Student: A tryptophan stands out among the leucines and other strand residues at this site on a bacterial cupin type-2 domain-containing protein. What are we starting from?

Target: MKFENLFAPANTPTTDEVFEKLLSTSHFTLERIISTGQATPPGEWYNQEQDEWVILLSGSAGLLFEAQDTIQVLRPGDYVHIPAHLRHRVEWTDSSQPPVWLALHYKKTSPDN

Starting nanobody: QVQLQESGGGLVQTGGSLRLSCKASGRTDLKILTAWSRQAPGKQREFVASILWIGDTTYYSGSVKGRFTVSRDNAKETVYLQMNDLKPEDSAVYYCAAIVIDEDDDDVTVTAYWGRGTQVTVSS

The two are predicted to dock like this:
């Protein structure tokens, strides 16, 4: 079963991640993402039109933001806000305990930043 | 605004059991996750367990899986951490946290709330 990632252009296939929509309203989508040990394919970046808030629930992973040189390591309980259009990628996932993520996607309507 | 209060900590012998409670008060309309973490003196805070409010799915750190169980009581706005087969390395201050989605004037905000902690001490 293949899923496409709503946060990236469709030119590169999304691999074996499992997406479960838990709640969807006109203002946000909440989903659980179960990785199967993959990283973002080489040369690919997520670049999404909505803000994302994401927390790791299980496993571990490394995120890289395009403007940064340092991989951000997430463990269970770690969370991050990823503003719309900030390019990022999953550099690695823990192969022995693949990560489970909880992701909130929303369009910010208030000015901040 | 959400206020969290942990209770149920104390002193227990190795092999014993305790049940922690995390009671939420205030505005609690859209909690999405409640999690337990712990911090021992001189150590970094570490994740213990969590429960989703949508779908009842639970997650555990490897060090507690099989010994600890997280559960919830929606009517009491309370999340529990049942801790069995306790070991001295489980001694720590235990904190609960809640992740809440707030929708105000079509604006979406995600806020984390933390309790003040409850001490658990496991004697040899």
């Amino acid at each position: 079963m293949k899923f496409e990632n709503l946060f990236a252009p469709a030119n590169t296939p999304t691999t074996d991640e499992v997406f479960e929509k838990l709640l969807s309203t006109s203002h946000f989508t909440l989903e659980r993402i179960i990785s199967t040990g993959q990283a973002t394919p080489p040369g690919e970046w997520y670049n999404q039109e909505q803000d994302e808030w994401v927390i790791l629930l299980s496993g571990s992973a490394g995120l890289l933001f395009e403007a940064q040189d340092t991989i951000q390591v997430l463990r269970p309980g770690d969370y991050v806000h990823i503003p719309a259009h900030l390019r990022h990628r999953v550099e690695w996932t823990d192969s022995s305990q693949p990560p489970v993520w909880l992701a909130l996607h929303y369009k910010k309507t208030s000015p901040d930043n | 605004q959400v206020q969290l209060q942990e209770s149920g900590g104390g002193l227990v012998q190795t092999g014993g059991s305790l049940r922690l409670s995390c009671k939420a008060s205030g505005r609690t309309d859209l909690k999405i996750l409640t999690a337990w973490s712990r911090q021992a003196p001189g150590k970094q805070r570490e994740f213990v367990a969590s429960i989703l409010w949508i779908g009842d799915t639970t997650y555990y750190s490897g060090s507690v899986k099989g010994r600890f169980t997280v559960s919830r009581d929606n009517a009491k706005e309370t999340v529990y951490l049942q801790m069995n087969d306790l070991k001295p390395e489980d001694s720590a201050v235990y904190y609960c946290a809640a992740i809440v989605i707030d929708e105000d004037d079509d604006d979406v905000t995600v806020t984390a709330y933390w309790g003040r902690g409850t001490q658990v001490t496991v004697s040899s």

Tutor: Every structure and binding effect here is a prediction, and nothing is measured. Numbering is sequential along each chain, with no antibody scheme. That tryptophan, the target's W53, meets the binder's CDR3, while CDR1 and CDR2 cover nearby hydrophobic residues. Each design edits the incumbent, the best so far, and its edits carry forward only if it does better.

Student: Does the binder bind better with I32P and L52F?

Tutor: No, it is predicted to be far worse, with no reliable pose. In the incumbent, CDR1's I32 rests on target L30 and CDR2's L52 on target L102. Proline may distort the first loop, or phenylalanine may crowd the second.

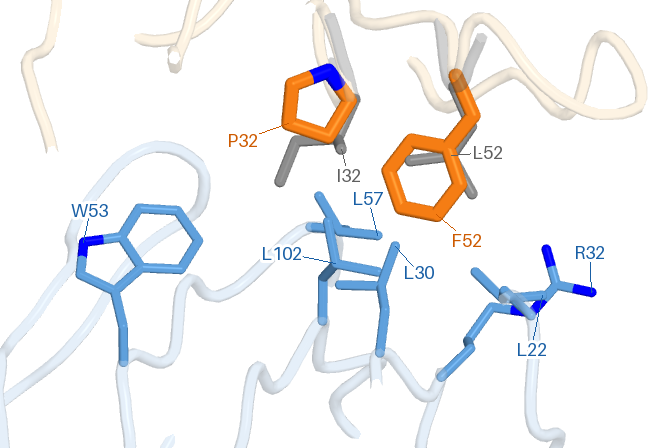
I32P and L52F overlaid on the earlier pose near target L30 and L102, with old side chains gray, new ones orange and target residues blue. Only one of the repeated predictions is pictured each time, with dashes for its possible hydrogen bonds; the text counts only contacts that most of the models share.

Student: Should L52D, Y59D and D106Y go into affinity maturation?

Tutor: No, they seem to undermine predicted binding severely. The pose becomes uncertain. L52 and Y59 cover target L102, L57 and V100, where aspartates would be costly to bury. D106Y also alters a CDR3 contact with target H27.

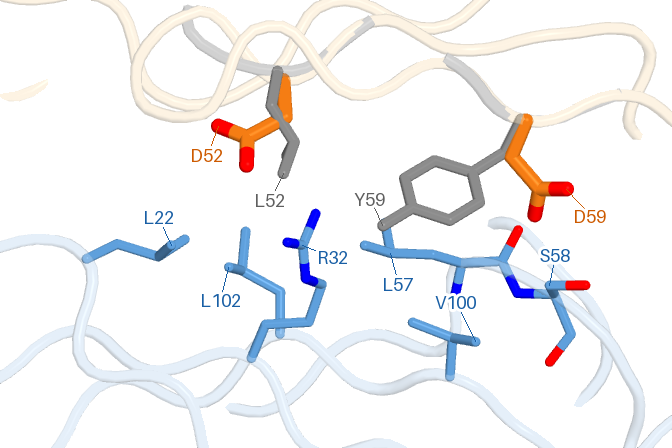
L52D and Y59D overlaid on the earlier pose near target L57, V100 and L102.

Student: After L52Y and T57D, does binding go down?

Tutor: Yes, the prediction falls steeply, and no dependable pose emerges. Binder T57 grazes target R32, so an acid there looks reasonable, but tyrosine may not fit where leucine meets target L102.

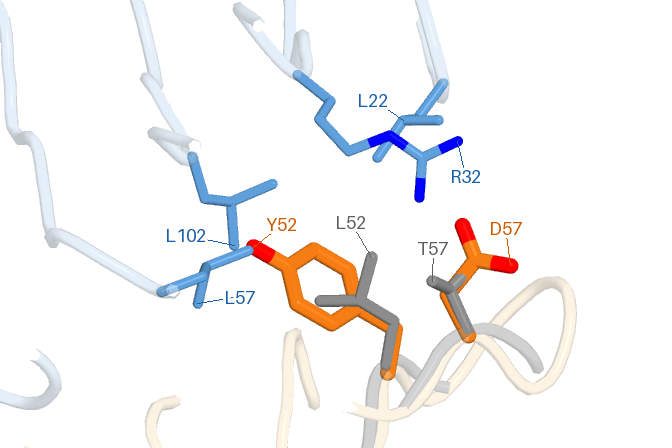
L52Y and T57D overlaid on the earlier pose near target R32 and L102.

Student: Rate L33K, I54V and D106E: helps, hurts or neutral?

Tutor: The set hurts predicted binding badly, leaving the binder's placement unresolved. L33 lies against target I55 and L57, an unwelcoming place for lysine's charge. I54V also shortens the side chain meeting target L23, and D106E lengthens the one beside H27.

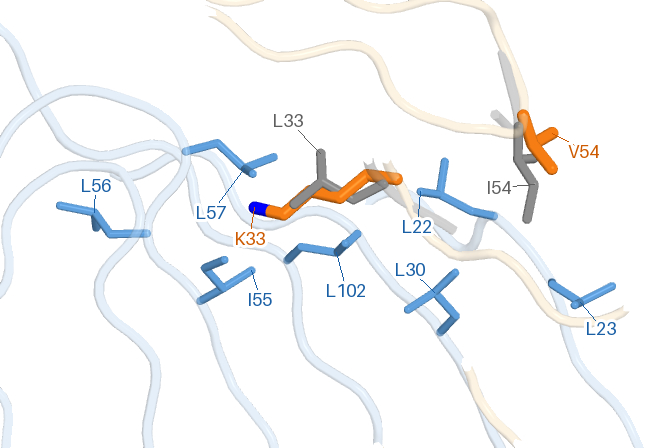
L33K and I54V overlaid on the earlier pose near target L23, I55 and L57.

Student: What's the verdict on G55D and A112V?

Tutor: Favorable: stronger predicted binding, and a new incumbent. CDR2's G55 has no steady contact, whereas D55 forms a salt bridge with target R32. CDR3's V112 keeps alanine's contact with target Y79 and offers more nonpolar surface. Either edit could contribute.

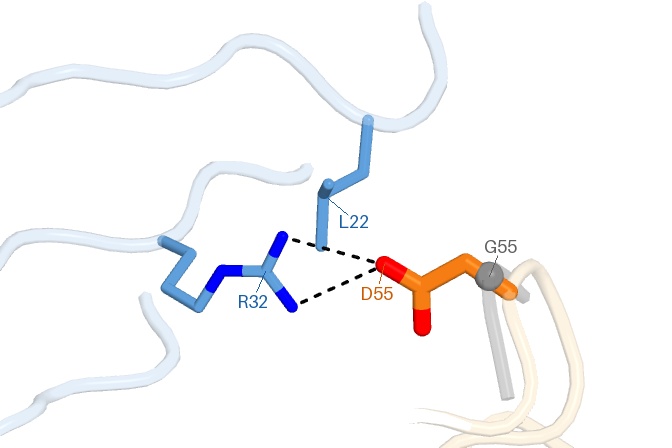
G55D beside target L22 and R32.

Student: Is binding better with I101Y, D106Y and V110I?

Tutor: No, it is modelled as worse. In CDR3, I110 extends beyond target W53 to L104 and Y106, and the tyrosine at 106 hydrogen-bonds through backbone to target T109. But Y101 keeps only F28, losing isoleucine's contact with L104. Binder I32, L33 and E103 lose contacts too, perhaps because the larger residues shift the fit.

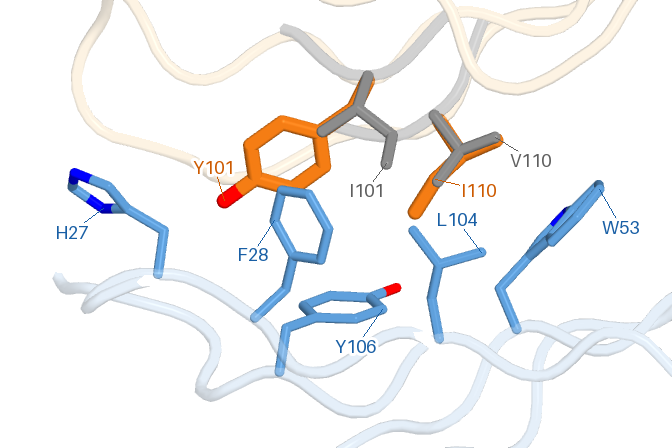
I101Y and V110I near target F28, W53, L104 and Y106.

Student: Do D105S and D106E belong in the maturation round?

Tutor: They are optional, as predicted binding seems unaffected, and the incumbent stays. Position 105 has no steady contact either way, and 106 only brushes target T109 before and after, so little appears to be at stake.

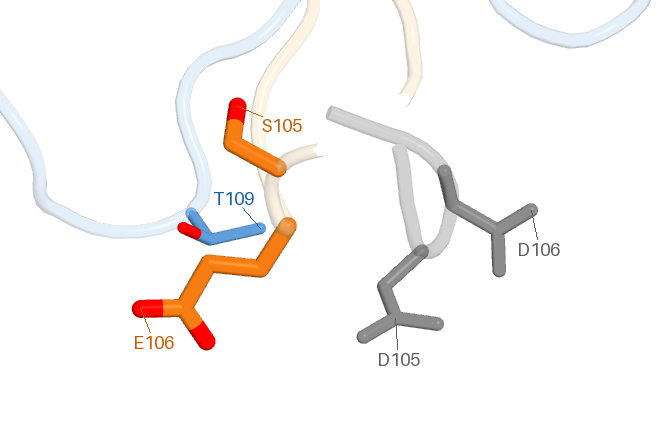
D105S and D106E near target T109, with the old binder overlaid on the new pose.

Student: Does binding drop after L52I and I101V?

Tutor: No, it goes up in the prediction, making this the incumbent. I52 keeps target L102 and adds L57, while the smaller V101 retains F28 and L104. Binder L33 also gains I55 and L102. These modest changes of shape may let the hydrophobic surfaces settle together.

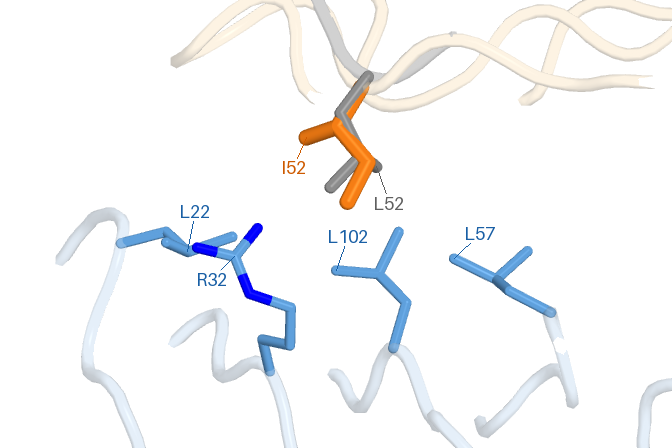
L52I beside target L57 and L102.

Student: How do you rate D55E, Y59N and I99M?

Tutor: They hurt predicted binding greatly. E55 keeps the bridge to target R32 and touches L22, but approaches E20, a like charge. N59 retains target L57 but loses tyrosine's contact with V100, and binder I54 leaves L22. M99 still meets W53, so repulsion and lost packing are the more visible suspects.

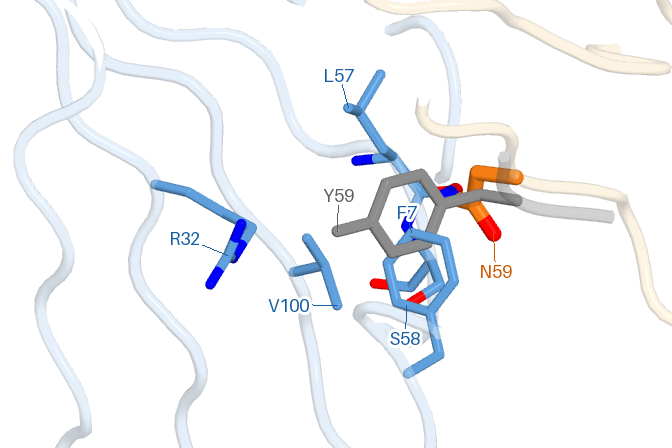
Y59N near target L57, S58 and V100.

Student: And the verdict on I52Q and V112Y?

Tutor: Unfavorable: much weaker predicted binding, without a trustworthy pose. Glutamine puts a polar amide where isoleucine covers target L57 and L102, and tyrosine may be too large for valine's place against Y79.

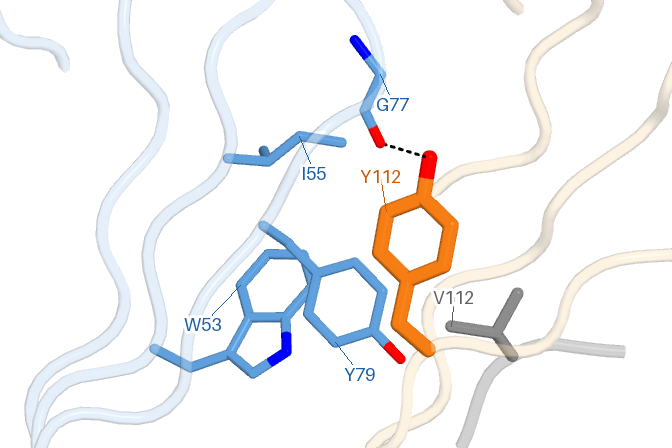
V112Y near target W53, I55 and Y79.

Student: Do S50W and V108L improve binding?

Tutor: No, the prediction is far worse. CDR2's S50 only skims target L57, while tryptophan reaches I55, L57 and G77 and hydrogen-bonds to L57's backbone. However, CDR3's L108 keeps F28 and Y106 but loses H27, and binder I54, E103 and D106 lose contacts as well. Added bulk may displace the rest of the interface.

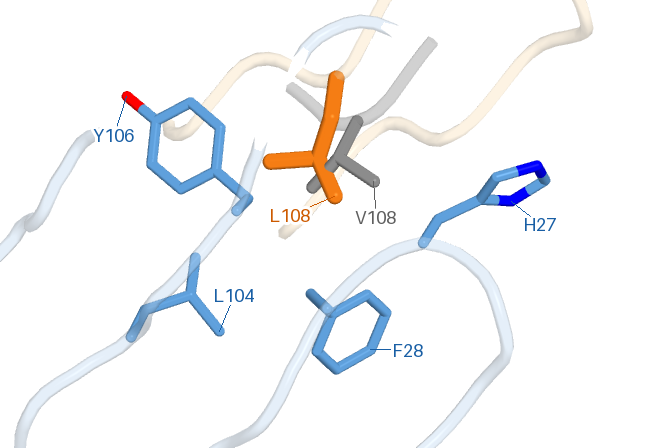
V108L near target H27, F28 and Y106.

Student: Should maturation include I52P, D55L and V108L?

Tutor: No, predicted binding suffers heavily and the pose is unclear. Leucine at 55 cannot pair with target R32, and proline may bend CDR2 away from L57 and L102. V108L again enlarges the residue against target H27, F28 and Y106.

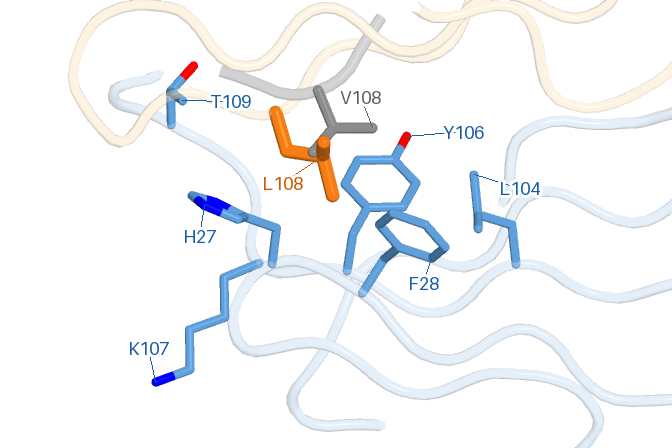
V108L near target H27, F28, L104 and Y106.

Student: Does binding fall with L30D, I32Q and V101S?

Tutor: Yes, it falls sharply in the model, which finds no convincing pose. Binder L30 meets target L23 and F28, I32 meets target L30, and V101 meets F28 and L104. Making them all polar probably strips away hydrophobic cover.

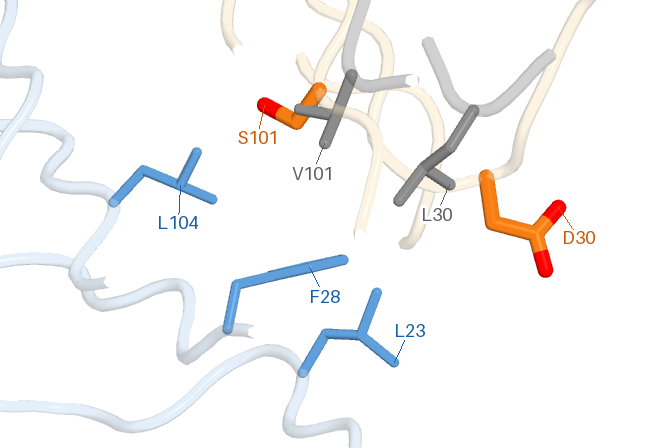
L30D and V101S overlaid on the earlier pose near target L23, F28 and L104.

Student: Do I99Y and D106E help, hurt or neither?

Tutor: Neither: they are predicted to be neutral, so the incumbent remains. CDR3's Y99 keeps target W53 and adds I55 and Y79. Meanwhile E106 holds H27 more loosely, binder E103 loses its hydrogen bond to T25, and V108 leaves F28. The gains and losses may cancel.

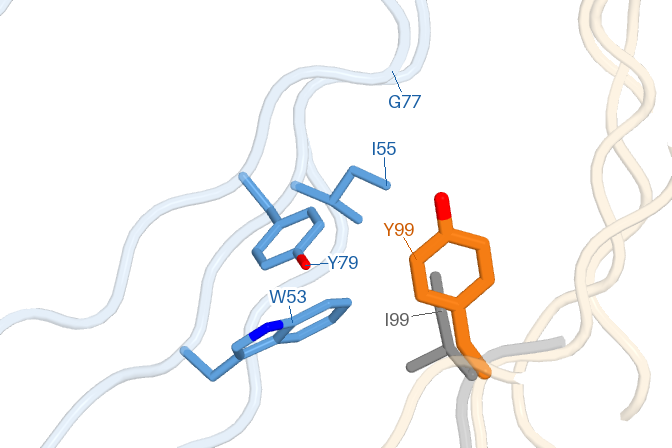
I99Y near target W53, I55 and Y79.

Student: What's your verdict on S50N, I52V and I54F?

Tutor: Unfavorable, with weaker predicted binding. N50 gains a hydrogen bond to target L57's backbone, and F54 adds target L30 to L22 and L23. But V52 loses L102 and merely grazes L57, suggesting that valine is too short here.

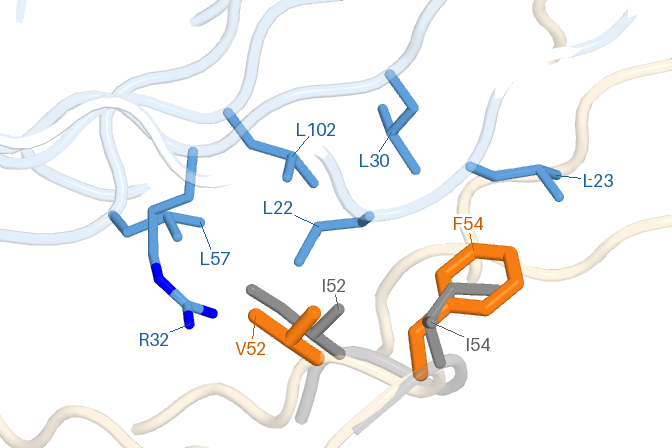
I52V and I54F near target L22, L23, L30, L57 and L102.

Student: Does it bind better with L33I, E103N and D107S?

Tutor: No, far worse by prediction. I33 keeps target I55 and L102 but loses L57. In CDR3, N103 retains H27 but gives up F28 and the hydrogen bond to T25, and binder D106 leaves H27. Position 107 is marginal before and after, so the losses around 33 and 103 seem likelier causes.

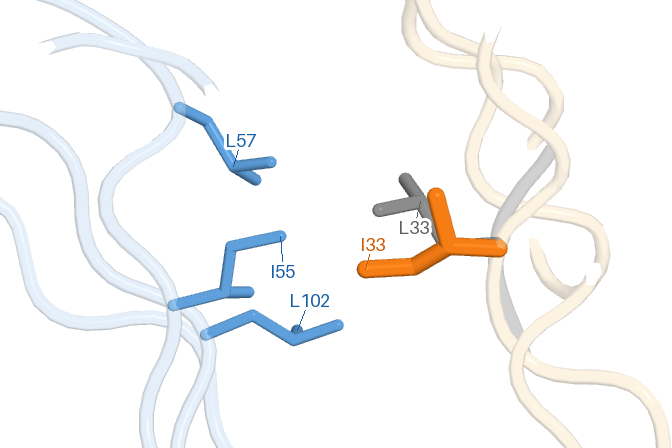
L33I beside target I55, L57 and L102.

Student: Are S50T and Y59W worth taking into maturation?

Tutor: No, they seem to weaken predicted binding greatly. Their own contacts hardly change: T50 skims target L57, and W59 still covers L57 and V100. Yet binder L33 loses L57 and L102, and I52 loses L57, so the larger side chains may push their neighbours off the patch.

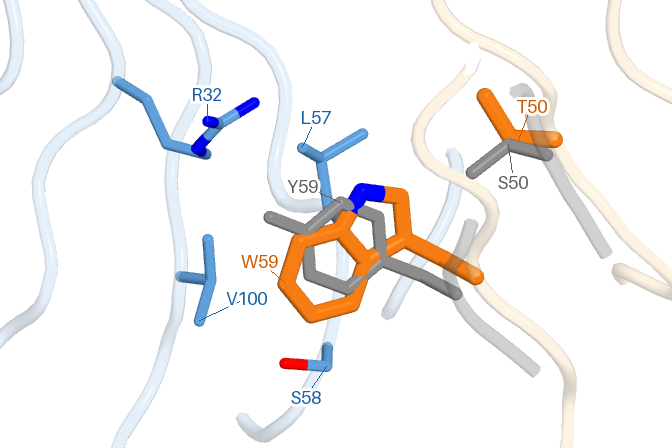
S50T and Y59W near target L57 and V100.

Student: After K31I, T57A and V110I, is binding lower?

Tutor: No, it is predicted to rise, giving a new incumbent. I110 again extends from target W53 to L104 and Y106. CDR1's position 31 has no steady contact either way, and A57 gives up threonine's hydrogen bond to target R32. Elsewhere, binder E103 adds packing with T25 and D107 hydrogen-bonds to T109, while L30 leaves F28 and L33 leaves L102. Fuller packing at 110 is a plausible cause, but V110I also appears in an earlier, weaker design and is never tested alone.

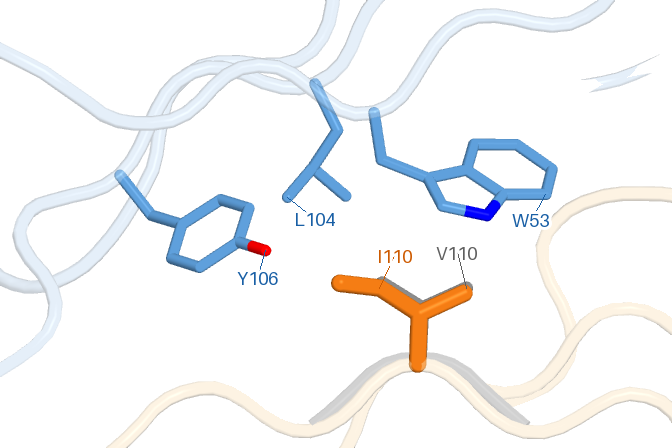
V110I beside target W53, L104 and Y106.

Student: Which design is best overall?

Tutor: That last one, predicted to bind far better than the start, with a confident interface. It carries K31I, L52I, G55D, T57A, I101V, V110I and A112V.

Final nanobody: QVQLQESGGGLVQTGGSLRLSCKASGRTDLIILTAWSRQAPGKQREFVASIIWIDDATYYSGSVKGRFTVSRDNAKETVYLQMNDLKPEDSAVYYCAAIVVDEDDDDVTITVYWGRGTQVTVSS

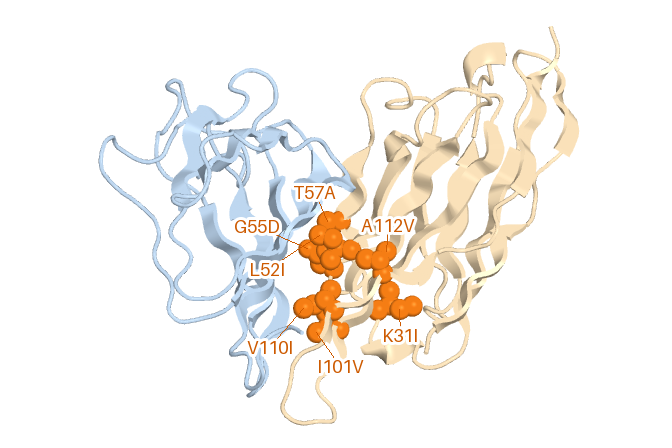
The whole final complex, with the target pale blue, the binder pale orange and side chains that differ from the start as orange spheres.

Student: So what does this target want from a binder?

Tutor: The predictions favor closely fitted hydrophobic side chains. Binder I32, L33, I52, I54 and Y59 cover target L22, L30, I55, L57 and V100, with framework F47 beside P76 and G77. In CDR3, I99, V101, V108, I110 and V112 meet target F28, W53, Y79, L104 and Y106, and position 99 appears to tolerate tyrosine. Acids suit the polar partners: binder D55 pairs with target R32, E103 hydrogen-bonds to T25 and H27, and D107 to T109.

Because the edits come in groups, individual preferences remain inferences. Still, the predictions favor leucine or isoleucine at binder 52, a small residue at 50, and aspartate at 55, where glutamate approaches target E20. They argue against charged or polar residues on the hydrophobic patch, proline at binder 32 or 52, and extra bulk at 59, 101 or 108 that may cost neighbouring residues their contacts.